# Swapping residues in a nanobody against a phage nucleoside deoxyribosyltransferase

The surface this nanobody covers is a patch of helices and loops, mixing charged and hydrophobic side chains, on the nucleoside deoxyribosyltransferase of Mycobacterium virus Wildcat. All structures and binding outcomes here are computed, not measured.

Target sequence: MVVYMKTYIAGPMSGIPEYNHPAFNAMAKRLRDVGIDVLNPAEIDAADPHDMPVQPWEFYLRRDLELVAREVDRMVMLPGWRESKGARLEHHVGKALKMEIVYPSRFEEWFEEQQKKAYQYA

Starting nanobody: EVQLVESGGGVVQPGGSLRLSCVASRITVSESSMAWYRQTPGNQRDWLATIMRSGLTAYADSVKGRFTVSRDNAKNTVYLQMNSLRPEDTALYYCRDEAGQYWGQGTLVTVSS

Modelled complex:
Amino acid sequence: MVVYMKTYIAGPMSGIPEYNHPAFNAMAKRLRDVGIDVLNPAEIDAADPHDMPVQPWEFYLRRDLELVAREVDRMVMLPGWRESKGARLEHHVGKALKMEIVYPSRFEEWFEEQQKKAYQYA
Amino acid sequence: EVQLVESGGGVVQPGGSLRLSCVASRITVSESSMAWYRQTPGNQRDWLATIMRSGLTAYADSVKGRFTVSRDNAKNTVYLQMNSLRPEDTALYYCRDEAGQYWGQGTLVTVSS
């Protein structure tokens, strides 16, 4: 039985080319390929730039923390997350809410587990 | 039993527009994360857009600015407005109830002159 868990991608964006969107989007695809519902902040940000004025960092943090707190069941941490103020804050919330948190050191094993589940219940 | 029924597909010329509908039964679309995917023969389904319980939307890069996902809670229906259609948008389009992990049967969109 596959348990539904909306999965948020957390990681560094500031100071990285393209706000690290390629790494976020690659992880989102990897998760969706095994049937997981993904909340990827890079996809939300890409939808916003032309529809509203540029906003301060706190605006995006408020949006993302609200979504994490209300909709997210699992968090995947991208490499470099420890160096990101936003990712550390989101991680703190995830831990406090006792979410499943997947760290980079576990990606290969964890994805193998998810692939087995997807095959079993596809 | 949960059912998702897509409609609105058809043949359209490049640059044209279509609006797809996904009518749900036995679930409430506003209480789920609802998404649109598409599939070409021999390939996996590609994610296009999601409308979350909160009403927030997200889009794949390939469709942003051209496609808009929305819902009408009174009709328990999710829409995909597709503008500026291109031949590469030709595919079978599915809606998905992400929370329940249910798929519709799909509606075919063909973009050709």

Numbering runs sequentially along each chain and follows no antibody scheme. Every swap is in the nanobody. Each variant is built on and compared with the incumbent, the best design so far.

## Variant 1: R96Y

In CDR3, R96 hydrogen-bonds to the backbone of target G35. Can tyrosine take its place?

Prediction: The swap is severely damaging, and no reliable pose emerges. A rigid ring may fit poorly where flexible arginine reaches the backbone.

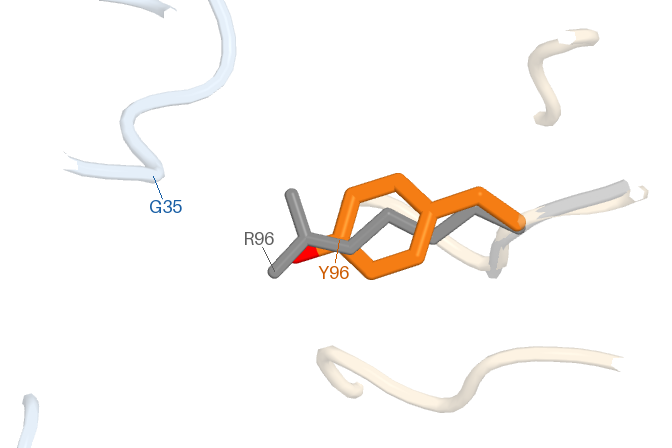
R96Y near target G35, overlaid on the incumbent's pose, with the old side chain gray, the new one orange and target residues blue. In every panel, a dashed line is a polar contact in that particular model; the text goes by what most predictions agree on, which may be fewer bonds.

## Variant 2: M52T/L56F

In CDR2, M52 rests on target L39 and I44, and L56 on target I44 and L67. What do threonine and phenylalanine do here?

Prediction: Binding is improved, and this becomes the incumbent. T52 hydrogen-bonds to target E71, while F56 lies against target E66 and L67. Nanobody A58 and Y59 gain contacts along target residues 43–45, and R96 loses its hydrogen bond. Either swap, or both, could explain the gain.

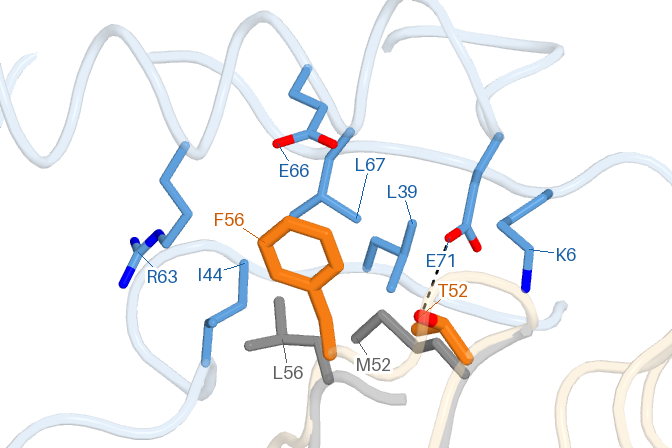
M52T/L56F among target L39, I44, E66, L67 and E71.

## Variant 3: T52K

T52 touches and hydrogen-bonds to target E71. How does lysine compare?

Prediction: It ranks far lower, without a dependable pose. Long methionine fits here in the starting design, so the trouble may be positive charge near target K6.

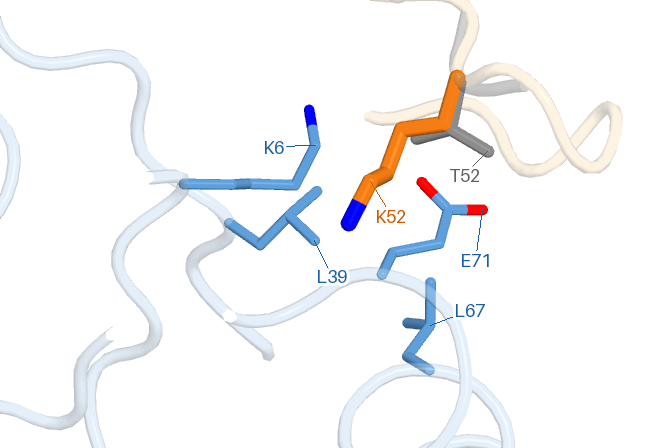
T52K overlaid on the incumbent's pose, near target K6 and E71.

## Variant 4: T57K

T57 of CDR2 shares a backbone-to-backbone hydrogen bond with target D45. What does lysine change?

Prediction: Binding is essentially unchanged, and T57 stays. The bond persists, probably because it needs no particular side chain.

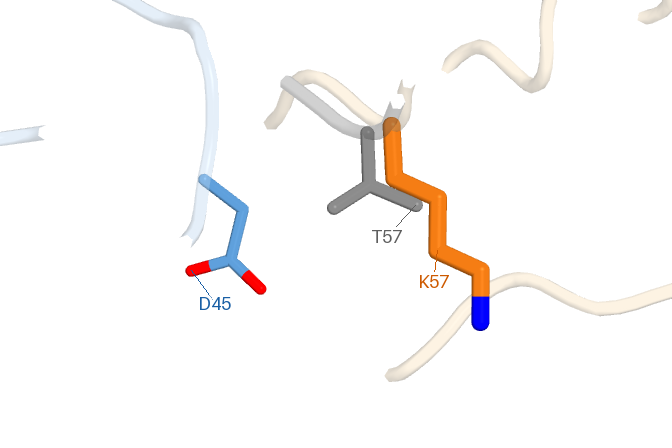
T57K beside target D45.

## Variant 5: S54D

S54 of CDR2 hydrogen-bonds to target E71 through both backbone and side chain. Does aspartate suit this spot?

Prediction: The effect is strongly negative, and the model cannot place the nanobody reliably. Two neighboring carboxylates likely repel.

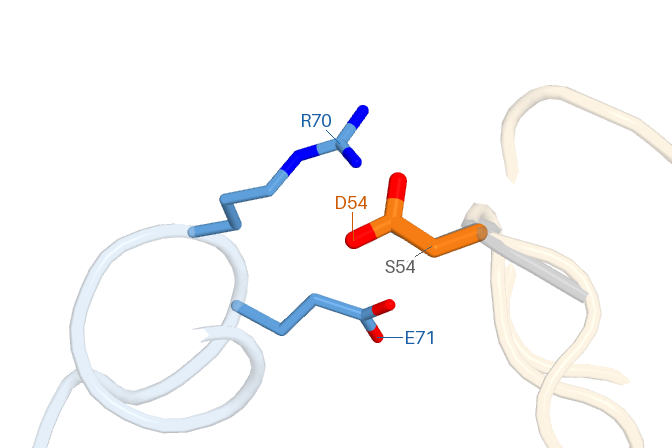
S54D overlaid on the incumbent's pose, near target R70 and E71.

## Variant 6: S33R

In CDR1, S33 hydrogen-bonds to target K6 and D37. What happens with arginine?

Prediction: Binding is sharply reduced, with no trustworthy pose. Arginine could pair with D37, but probably crowds the site and repels K6.

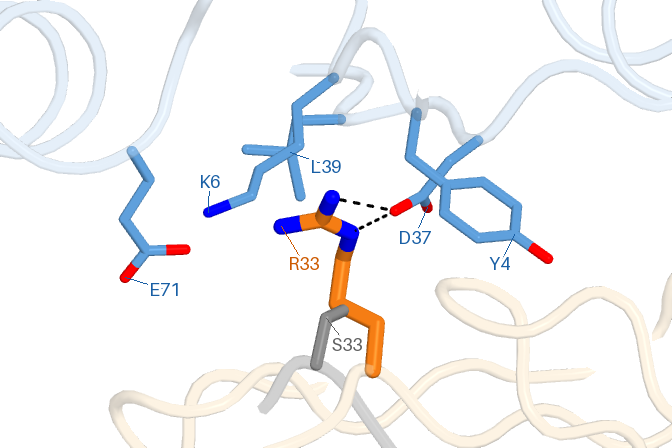
S33R with target K6, D37 and their neighbors.

## Variant 7: S33G/A58L

S33 bridges target K6 and D37, while A58 of CDR2 nestles against target E43 and I44. How do glycine and leucine fare together?

Prediction: The pair ranks far lower and finds no convincing pose. The missing hydroxyl, the added bulk or both may be responsible.

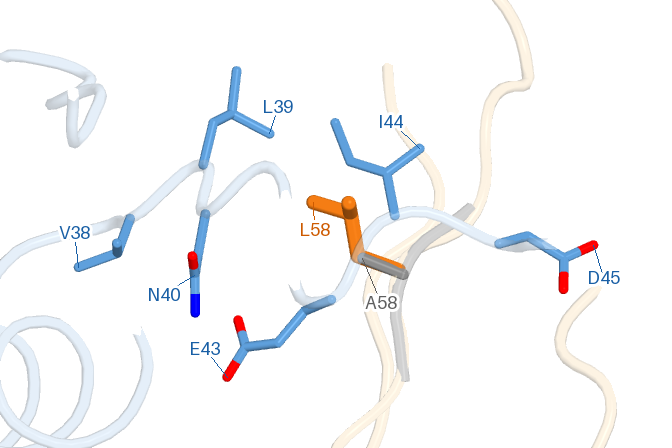
A58L overlaid on the incumbent's pose, near target E43 and I44.

## Variant 8: S54A

The hydroxyl and backbone of S54 both bond to target E71. What if alanine removes the hydroxyl?

Prediction: The swap is tolerated but brings no clear gain, so S54 stays. The backbone bond survives. The hydroxyl seems dispensable, which supports charge as the problem with aspartate.

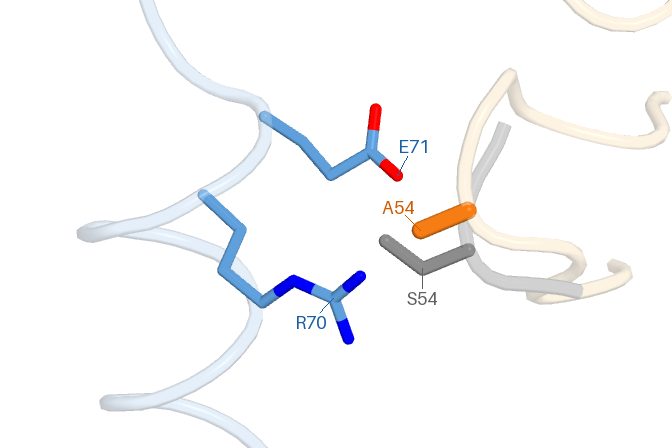
S54A beside target R70 and E71.

## Variant 9: R53L

R53 of CDR2 hydrogen-bonds to the backbone of target R70. Can leucine stand in?

Prediction: Leucine greatly diminishes binding and leaves the pose uncertain. It has no side-chain donor for that bond, and no charge to complement nearby target E71.

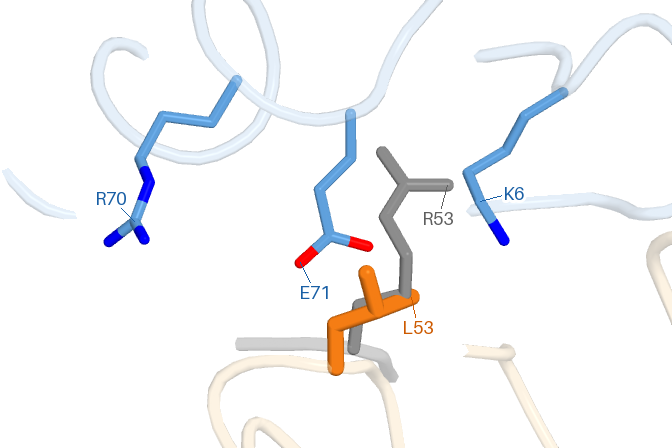
R53L overlaid on the incumbent's pose, near target R70 and E71.

## Variant 10: R53I

What about isoleucine in place of R53 and its bond to the target R70 backbone?

Prediction: This too is highly damaging, with no reliable pose. Both hydrophobic shapes fare badly, suggesting that arginine's reach and polar tip matter.

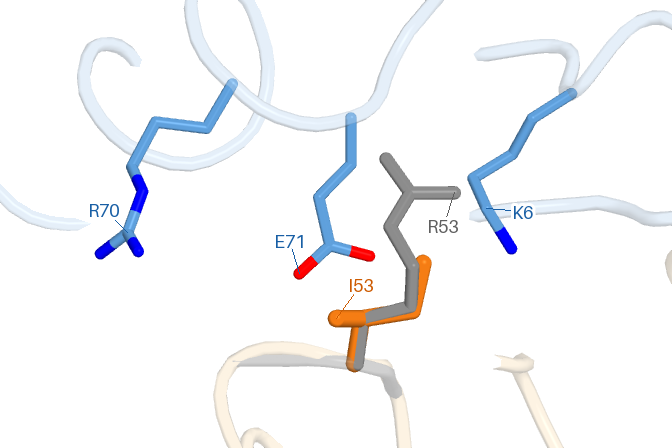
R53I overlaid on the incumbent's pose, near target R70 and E71.

## Variant 11: T52M/R96Y

T52 bonds to target E71, and R96 now only grazes target G35. What follows from restoring methionine and adding tyrosine?

Prediction: The effect is strongly negative, and no dependable pose forms. R96Y is suspect given variant 1, though its faint contact explains little and losing the T52 bond may contribute.

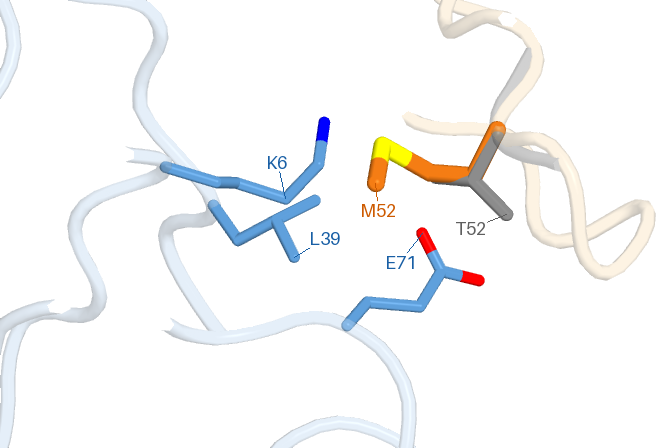
T52M overlaid on the incumbent's pose, near target K6, L39 and E71.

## Variant 12: S33N

Can asparagine take over the bonds from S33 to target K6 and D37?

Prediction: Binding is greatly reduced, and the placement is unreliable. An amide can both donate and accept hydrogen bonds, but may be too large here.

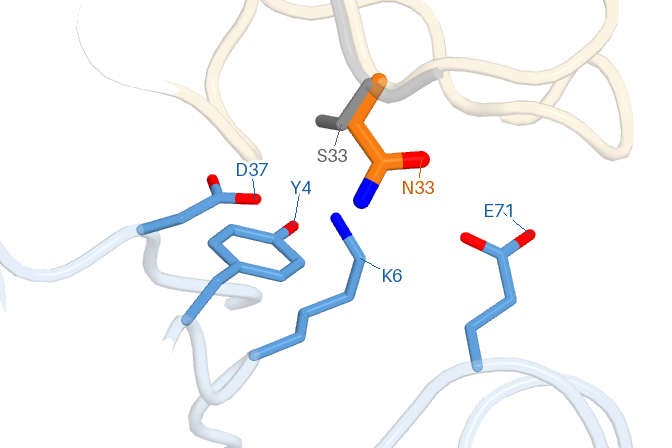
S33N overlaid on the incumbent's pose, near target K6 and D37.

## Variant 13: S33T

Threonine keeps the hydroxyl that S33 offers target K6 and D37. How does it rank?

Prediction: It ranks far lower, again lacking a credible pose. Even an extra methyl group appears to crowd the site or misdirect the hydroxyl.

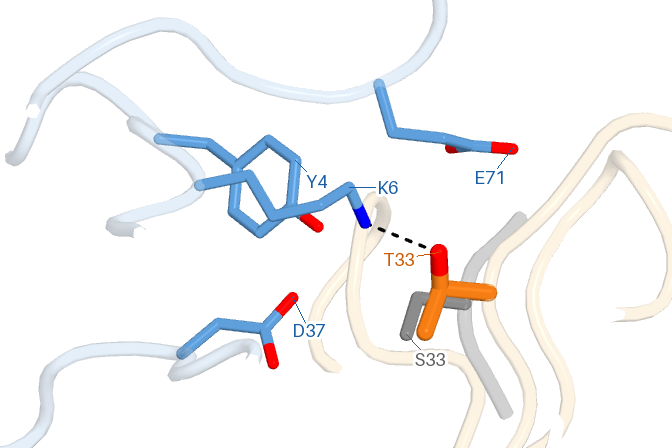
S33T with target K6 and D37.

## Variant 14: R53N/F56P

R53 bonds to the target R70 backbone, and F56 lies on target E66 and L67. What do asparagine and proline bring?

Prediction: Together they are severely damaging, leaving no trustworthy pose. Asparagine shortens the reach, while proline removes the aromatic ring and constrains the loop. Their effects cannot be separated.

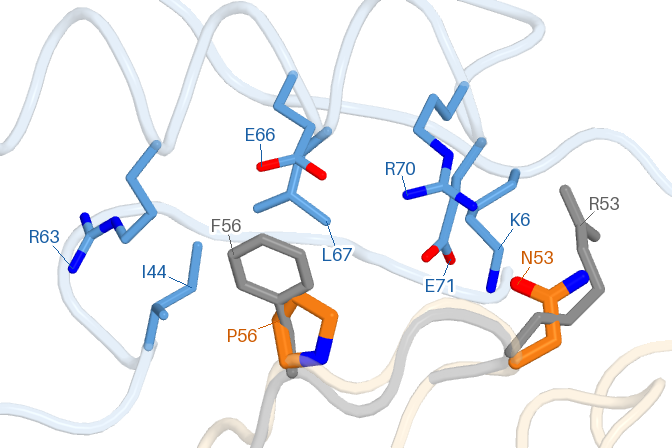
R53N/F56P overlaid on the incumbent's pose, near target E66, L67, R70 and E71.

## Variant 15: A58V

A58 sits against target E43 and I44. How does valine fit?

Prediction: It sharply diminishes binding, and the pose is in doubt. The alanine methyl probably fills the available space, which may also bear on variant 7.

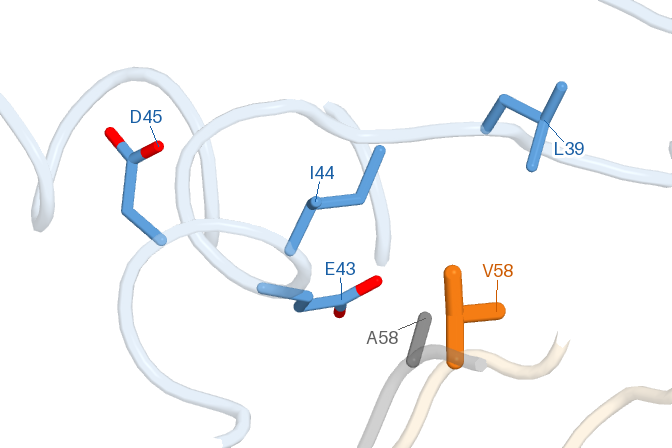
A58V beside target E43 and I44.

## Variant 16: Y59I

Y59 of CDR2 touches target D45 and shares a backbone hydrogen bond with target E43. What does isoleucine do?

Prediction: It boosts binding greatly and becomes the incumbent. I59 keeps the backbone bond and rests on target A47, while nanobody K64 meets target A46. R53 trades its bond to target R70 for a salt bridge with target E71, and T57 loses its bond to target D45. A compact hydrophobic side chain may suit these alanines better, although the wider rearrangement could contribute.

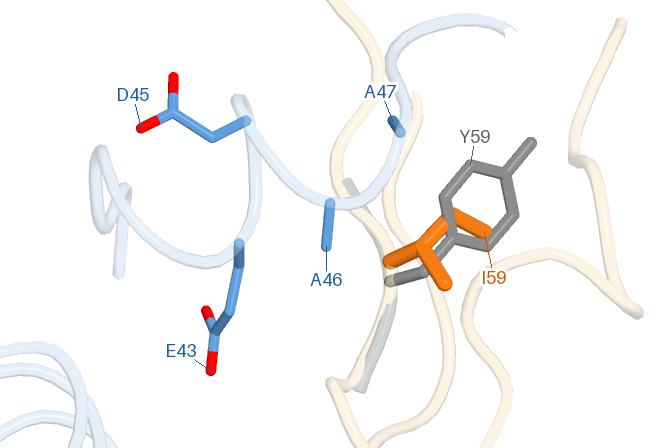
Y59I among target E43, D45, A46 and A47.

## Variant 17: F56Y

F56 now lies across target R63, E66 and L67. What is the effect of adding a hydroxyl?

Prediction: The swap is advantageous and is carried forward. Y56 keeps those contacts and adds a hydrogen bond to target E66, the likely source of the gain. R53 gives up its salt bridge, bonding instead to the target R70 backbone and, through its own backbone, to target E71.

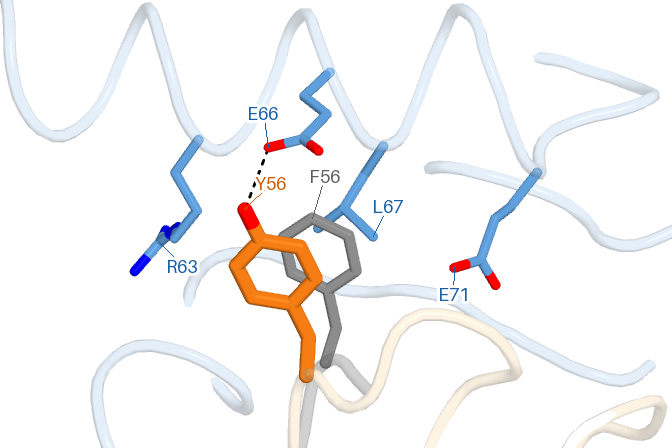
F56Y with target R63, E66, L67 and E71.

## Variant 18: Y56W

Y56 covers target R63, E66 and L67 and bonds to E66. How does tryptophan compare?

Prediction: Binding is reduced, so Y56 stays. W56 still touches target R63 and L67 but loses E66, and R53 loses its contacts with target E71. The larger ring apparently cannot place a donor where tyrosine does.

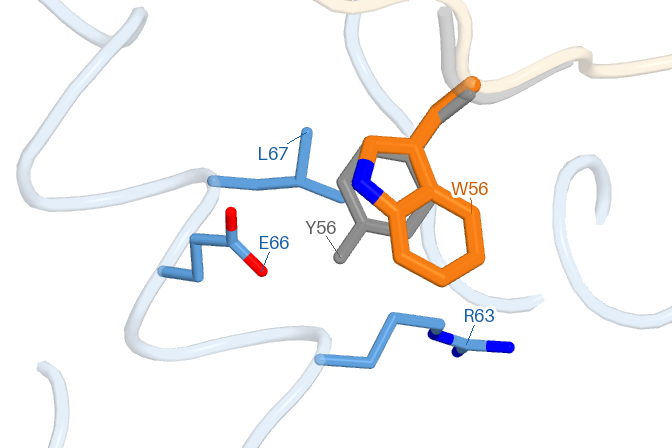
Y56W with target R63, E66 and L67.

## The resulting design

The best design is variant 17, which carries M52T/L56Y/Y59I. It ranks far higher than the start in predicted binding, and its modelled interface is confident.

Final nanobody: EVQLVESGGGVVQPGGSLRLSCVASRITVSESSMAWYRQTPGNQRDWLATITRSGYTAIADSVKGRFTVSRDNAKNTVYLQMNSLRPEDTALYYCRDEAGQYWGQGTLVTVSS

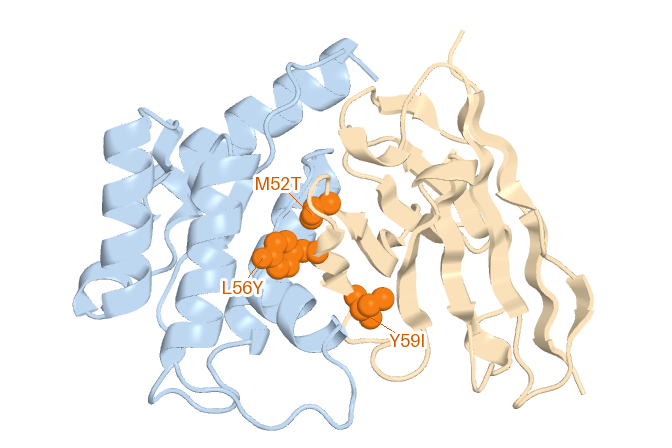
The whole final complex, with the target pale blue, the nanobody pale orange and the side chains that differ from the start as orange spheres.

## What this target wants from a binder

The predictions favor an interface carried mainly by CDR2 and anchored by serine at nanobody position 33, between target K6 and D37. Around target R70 and E71, they favor arginine at 53 and small, uncharged residues at 52 and 54, although threonine's benefit at 52 is never isolated.

At 56 they favor tyrosine, which covers target R63 and L67 while bonding to E66. Position 58 suits tiny alanine against target E43 and I44, and 59 suits hydrophobic isoleucine against target A46 and A47. Position 57 accepts threonine or lysine. Nanobody W47, K64, E98, A99 and Q101 also touch the target, but their preferences are untested.

The predictions argue against extra bulk at 33 or 58, lysine at 52, aliphatic residues at 53, negative charge at 54, tryptophan at 56 and tyrosine at 96.